User: The target is human Mucin-6 (MUC6): GHCSLEGGSFVTTFDARPYRFHGTCTYILLQSPQLPEDGALMAVYDKSGVSHSETSLVAVVYLSRQDKIVISQDEVVTNNGEAKWLPYKTRNITVFRQTSTHLQMATSFGLELVVQLRPIFQAYVTVGPQFRGQTRGLCGNFNGDTTDDFTTSMGIAEGTASLFVDSWRAGNCPAALERETDPCS

The starting minibinder is: GSEELFERAKELIDRAIEAARRGDFEEAKRLLDEAFKLIEEAARRGLDEELIEALRYAAKLVREGIEAGNPKLIRVAKWILMVVYWEVERR

Predicted structure:
């Protein structure tokens, strides 16, 4: 299964359902019982230009009981708050530079993350077949049916991306994206 | 309460990050010292170990960023705080 985070907050789910949103929050991208130790993959979005409605991916975070790996648009990789030189390896996770513009996080539990650092910070999530029907979050539920990929954190299938994305926020977020960033306001 | 100590520690680290970004390293160090005290008090009261450890690491990164003159470490500390906010909501 493949999920992508591209350009101006564009997402394509594991079931190939595309959508776009605007937000300056941390969102749960993927949760699954197949991820060890309560693992979750999260995506951090922030303002990306002079327009107050434009947002883009600025970091990807893998969080579990043992690891808090952050891969940021500044090309810095940390685990549990400590900056790491690449290649970086834990028991189950290896983070390495795939090319001059791409980093890869490979795992023993069927999750693979590729992060494009340049020219635009983008992320590509790949999960093995054991994840089929067992995922939650912005990447959808991986059940082969696009009609319920917008399932909220409460288990409700929504018809719009905005309600779905909002339900997967992690923590308190800044005021709405339409807030003006004009210096005169 | 002990939840109040945790929230105050998060706030102090966030303020220290902003002070460090402005180059006000003396203020950043003062805020970090206070934050470490609150983090250790919250830990003694038995708050979630994983959340406490995350706050410790965020504060450590700000300090290391100041000492090394490395603003990237300070920026990573900010992202760790965002993860801590998510973890609170998750639990």
């Amino acid at each position: 299964g493949h999920c992508s985070l591209e350009g101006g907050s564009f997402v394509t789910t594991f079931d190939a359902r595309p959508y776009r949103f605007h937000g300056t929050c941390t969102y749960i991208l993927l949760q699954s019982p197949q991820l060890p130790e309560d693992g979750a993959l999260m995506a951090v979005y922030d303002k990306s230009g002079v327009s107050h409605s434009e947002t883009s991916l600025v970091a990807v975070v893998y969080l579990s009981r043992q690891d808090k790996i952050v891969i940021s648009q500044d090309e810095v990789v940390t685990n549990n708050g400590e900056a790491k030189w690449l290649p970086y390896k834990t028991r189950n996770i290896t983070v390495f530079r795939q090319t001059s513009t791409h980093l890869q996080m490979a795992t023993s539990f069927g999750l693979e993350l590729v992060v494009q650092l340049r020219p635009i910070f983008q992320a590509y999530v790949t999960v093995g077949p054991q994840f089929r029907g067992q995922t939650r979050g912005l990447c959808g539920n991986f059940n082969g049916d696009t009609t319920d990929d917008f399932t909220t954190s409460m288990g409700i299938a929504e018809g719009t991306a905005s309600l779905f994305v909002d339900s997967w926020r992690a923590g308190n977020c800044p005021a709405a994206l339409e807030r003006e960033t004009d210096p005169c306001s | 309460g002990s939840e109040e100590l945790f929230e105050r520690a998060k706030e102090l680290i966030d303020r220290a990050i902003e002070a460090a970004r402005r180059g006000d390293f003396e203020e950043a160090k003062r805020l970090l010292d206070e934050a470490f005290k609150l983090i250790e008090e919250a830990a003694r009261r038995g708050l979630d170990e994983e959340l406490i450890e995350a706050l410790r690491y965020a504060a450590k990164l700000v300090r290391e960023g100041i000492e090394a003159g490395n603003p990237k470490l300070i920026r990573v500390a900010k992202w760790i705080l965002m993860v801590v906010y998510w973890e609170v909501e998750r639990r």

Advisor: All structures and binding changes here are computed predictions, not laboratory measurements.

User: Is weaker binding predicted after swapping binder Tyr57 to Trp, Ile80 to Leu and Glu89 to Lys?

Advisor: The start has no reliable placement on the target, so its contacts are unknown. Comparably poor binding is predicted. The mutant also fails to settle, and the start remains the parent.

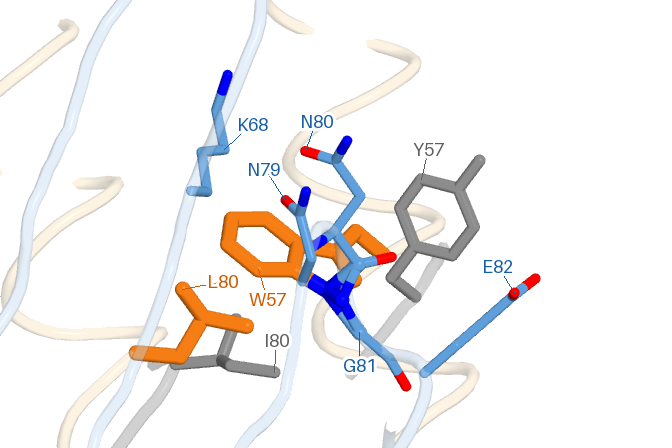
Tyr57 to Trp and Ile80 to Leu near target Lys68 and Asn80, with old side chains gray, new ones orange and target residues blue. The close-ups each come from a single predicted structure, whose polar contacts are dashed; some don't hold up in repeat predictions, and the text doesn't count them.

User: How does Glu50 to Tyr with Trp79 to Asn look?

Advisor: These sit in helices 3 and 4, with no known contacts. Unremarkable: predicted binding stays equally poor. No convincing interface emerges, so the parent stays.

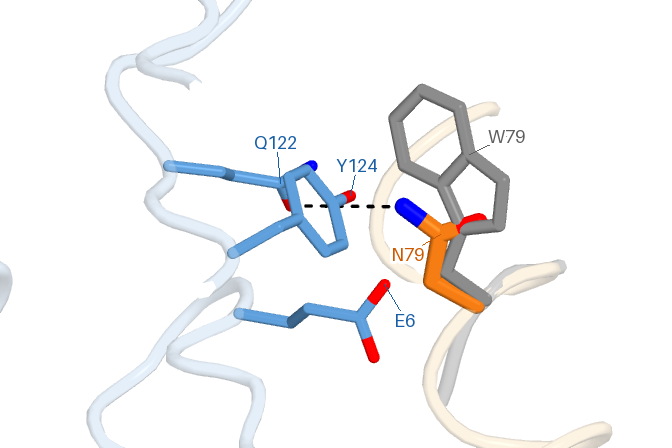
Trp79 to Asn near target Glu6, Gln122 and Tyr124, with the old binder laid onto the new pose.

User: Would I regret ordering Lys72 to Arg, Ile80 to Leu, Tyr85 to Trp and Glu89 to Asp together?

Advisor: All lie in helix 4, again without known partners. No, predicted binding improves greatly, and this becomes the parent. Arg72 rests against target Asp74 and Val76 and hydrogen-bonds to the Asp74 backbone, while Leu80 meets target Lys68 and Val70. Trp85 and Asp89 make no lasting contact. The first two may anchor the helix, but no swap can be credited alone.

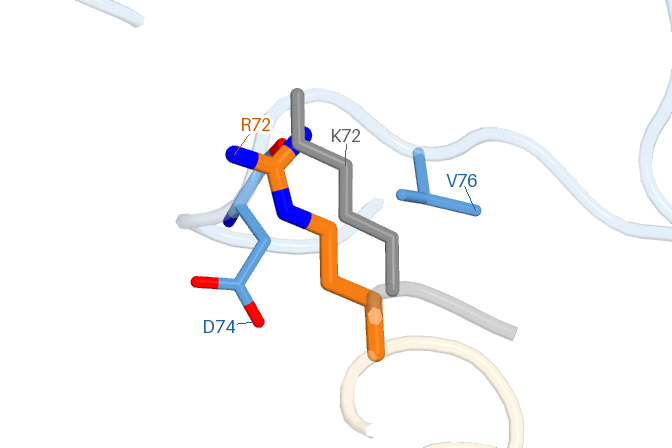
Lys72 to Arg beside target Asp74 and Val76.

User: Does Arg72 to Lys with Trp86 to Phe raise, lower or preserve predicted binding?

Advisor: Arg72 holds that backbone bond, and Trp86 lies against target Ile28, Met42 and Ala170. The pair lowers predicted binding and is dropped. Both new residues keep the same neighbors, but the hydrogen bond disappears, and the smaller ring may cover the hydrophobic patch less fully.

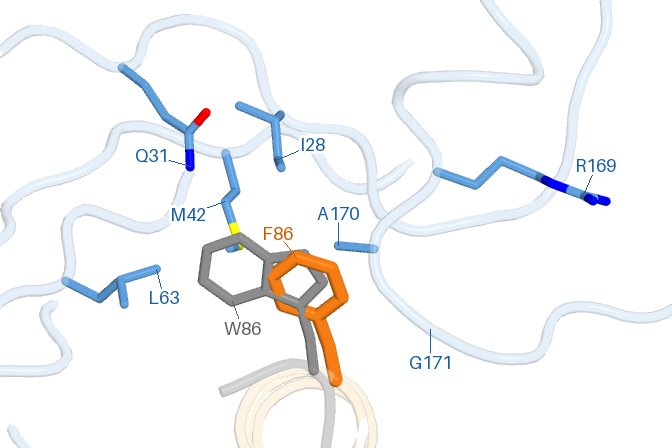
Trp86 to Phe near target Ile28, Met42 and Ala170.

User: Is weaker binding expected from Lys78 to Val?

Advisor: Lys78, in helix 4, has no stable target partner. Yes, far weaker binding is predicted, so the parent stays. The mutant has no dependable placement. Contacts don't explain this, though valine's branched side chain is generally unfavorable in helices.

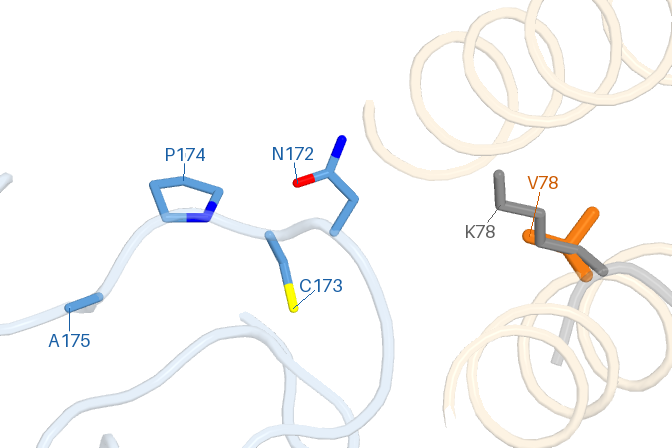
Lys78 to Val near target Asn172 and Pro174.

User: How does Ala77 to Val look?

Advisor: Ala77 also lacks a steady target contact. Poor: predicted binding deteriorates, and the parent stays. Val77 finds no partner either, but binder Arg72 loses its backbone bond and binder Met82 reaches target Pro174, suggesting a shift of the helix.

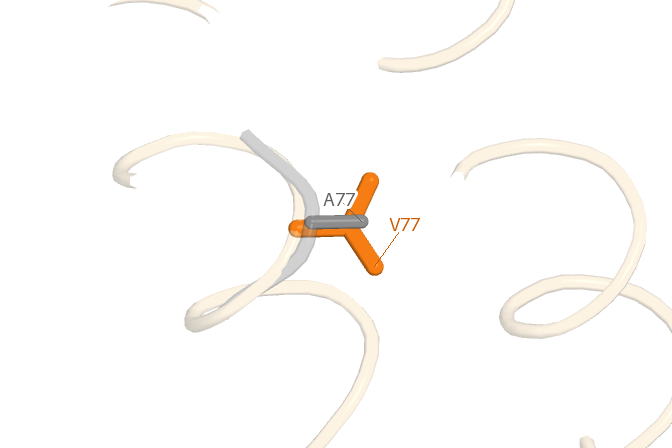
Ala77 to Val, with no target residue close enough to draw.

User: Would I regret ordering Tyr57 to Trp with Arg72 to Lys?

Advisor: Tyr57 touches target Lys68 and hydrogen-bonds to target Asn80, while Arg72 bonds to target Asp74. Probably: predicted binding gets far worse, so neither is kept. The binder no longer docks convincingly. Disturbing both polar contacts could be responsible.

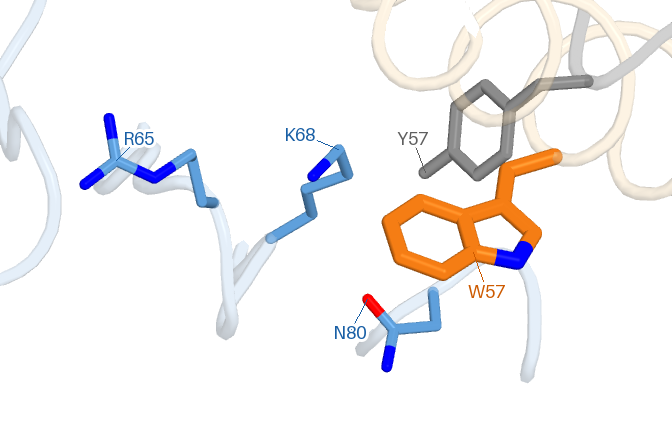
Tyr57 to Trp near target Arg65, Lys68 and Asn80.

User: Does Arg72 to Lys with Leu80 to Phe raise, lower or preserve predicted binding?

Advisor: Arg72 sits on target Asp74 and Val76, and Leu80 on target Lys68 and Val70. The pair lowers predicted binding sharply and is discarded. No trustworthy interface remains; perhaps a rigid ring fits poorly where leucine sat.

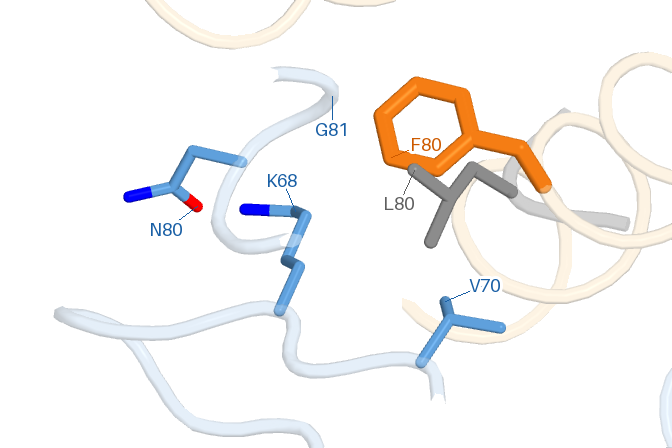
Leu80 to Phe near target Lys68, Val70 and Asn80.

User: Is weaker binding predicted for Lys78 to Arg with Val83 to Ile?

Advisor: Lys78 has no regular partner, while Val83 touches target Leu63 and Lys68. No, better binding is expected, making this the parent. Ile83 reaches target Thr26, Met42 and Val61, binder Trp86 adds target Gly171, and Arg78 stays unengaged. Isoleucine's extra carbon plausibly fills this largely hydrophobic strand surface better, though arginine may contribute.

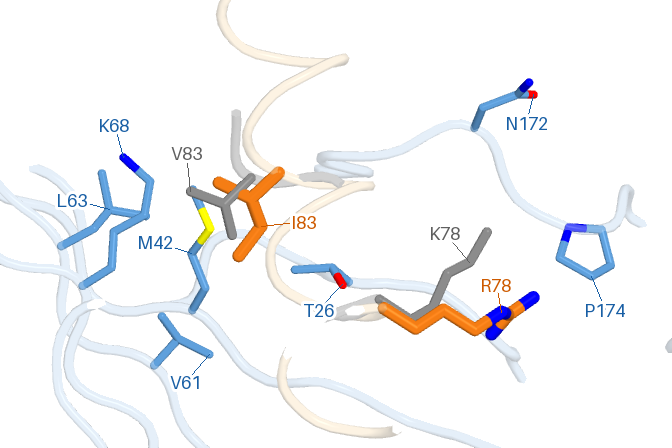
Val83 to Ile and Lys78 to Arg, with target Thr26, Met42, Val61 and Pro174.

User: How does Arg72 to Lys look alone?

Advisor: Arg72 still bonds to the backbone of target Asp74. Unremarkable: predicted binding is about the same, and the parent stays. Lysine loses the bond but still touches target Asp74 and Val76, while binder Arg78 and Met82 gain contact with target Leu177. The bond seems dispensable here, which casts suspicion on the swaps previously paired with this one.

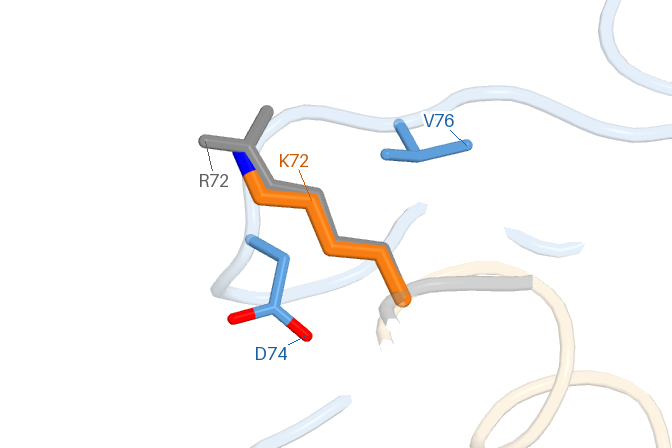
Arg72 to Lys beside target Asp74 and Val76.

User: Would I regret ordering Ala77 to Val with Ile83 to Val?

Advisor: Ala77 has no target partner, and Ile83 covers target Thr26, Met42 and Val61. Probably: predicted binding gets worse, so the parent stays. Val83 touches target Met42, Leu63 and Lys68, while binder Trp79 loses target Ala59 and Ser72. Looser packing is a plausible cause, though either swap could contribute.

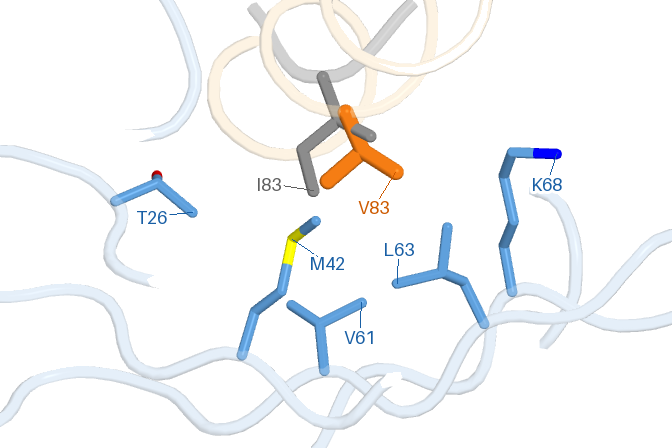
Ile83 to Val among target Thr26, Met42, Val61, Leu63 and Lys68.

User: Does Ala77 to Val with Met82 to Val raise, lower or preserve predicted binding?

Advisor: Ala77 is unengaged, and Met82 only grazes target Gly171 and Asn172. The pair raises predicted binding slightly and becomes the parent. Val82 brushes those residues plus target Thr26 and Ala170; Val77 has no lasting contact. Since Val77 alone hurt an earlier parent, its effect may depend on its surroundings, but contacts don't clearly explain the gain.

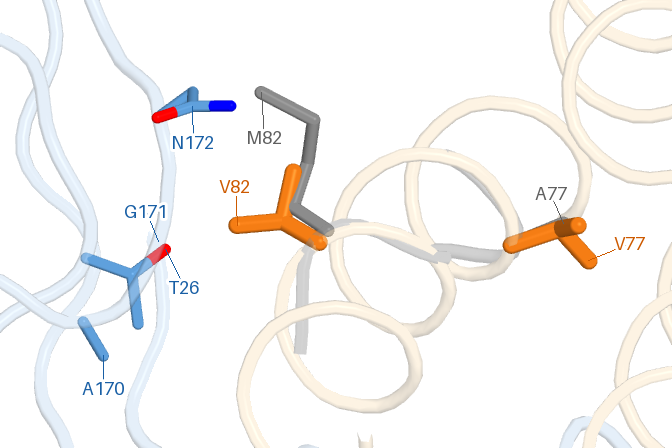
Met82 to Val and Ala77 to Val, with target Thr26, Ala170, Gly171 and Asn172.

User: Is weaker binding expected from Arg75 to Lys?

Advisor: Arg75, in helix 4, forms a salt bridge with target Asp74. No, comparable binding is predicted, and the parent stays. Lysine keeps the bridge, suggesting that either positive side chain serves.

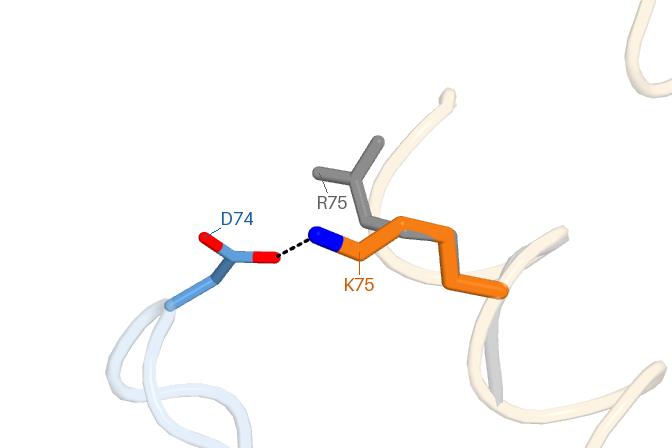
Arg75 to Lys beside target Asp74.

User: How does Tyr57 to Trp with Leu80 to Tyr look?

Advisor: Tyr57 contacts target Lys68 and Asn80, and Leu80 target Lys68 and Val70. Poor: predicted binding deteriorates, so the parent stays. Tyr80 hydrogen-bonds to target Thr78 and the backbone of target Lys68, Asn80 and Gly81. However, Trp57 lacks tyrosine's hydrogen bond, and binder Ile83 loses target Met42 and Leu63. The larger rings may gain polar contacts at the expense of hydrophobic packing.

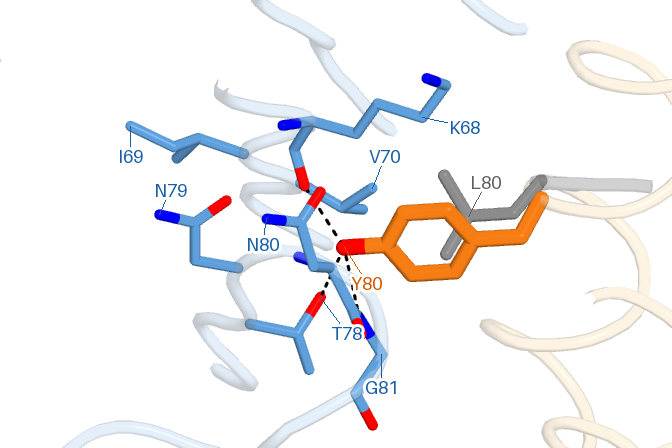
Leu80 to Tyr among target Lys68, Val70, Thr78, Asn80 and Gly81.

User: Which design comes out best?

Advisor: The current parent, predicted to bind far better than the start, carries Arg72, Val77, Arg78, Leu80, Val82, Ile83, Trp85 and Asp89: GSEELFERAKELIDRAIEAARRGDFEEAKRLLDEAFKLIEEAARRGLDEELIEALRYAAKLVREGIEAGNPRLIRVVRWLLVIVWWEVDRR

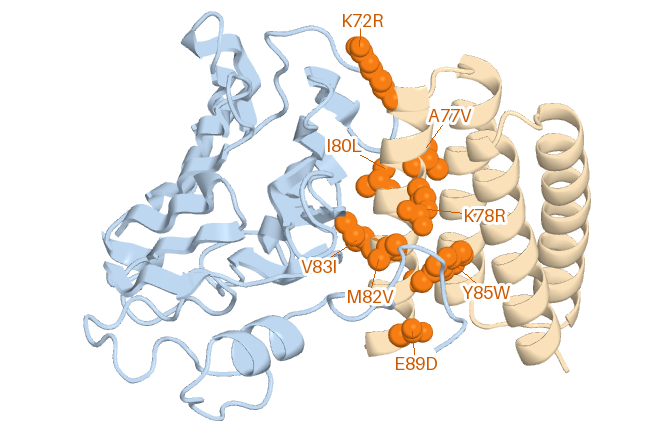
The final complex, with the target pale blue, the binder pale orange and side chains that differ from the start as orange spheres.

User: What does this target want from a binder?

Advisor: The predictions favor a hydrophobic face on helix 4 laid across the target's strands. Binder Val76 and Leu80 meet target Val70, Trp79 covers target Val44, Val58 and Ala59, and Ile83 and Trp86 share target Met42.

Around that core they favor polar partners: a positive residue at binder position 75 for target Asp74, Glu87 for target Lys68, and Tyr57 for target Asn80. Arginine or lysine serves at 72 and appears acceptable at 78.

They disfavor valine at binder position 78, and at 77 unless accompanied by Val82. On the less certain evidence of combined swaps, they also disfavor aromatic rings at 80, tryptophan at 57, and smaller side chains at 83 or 86.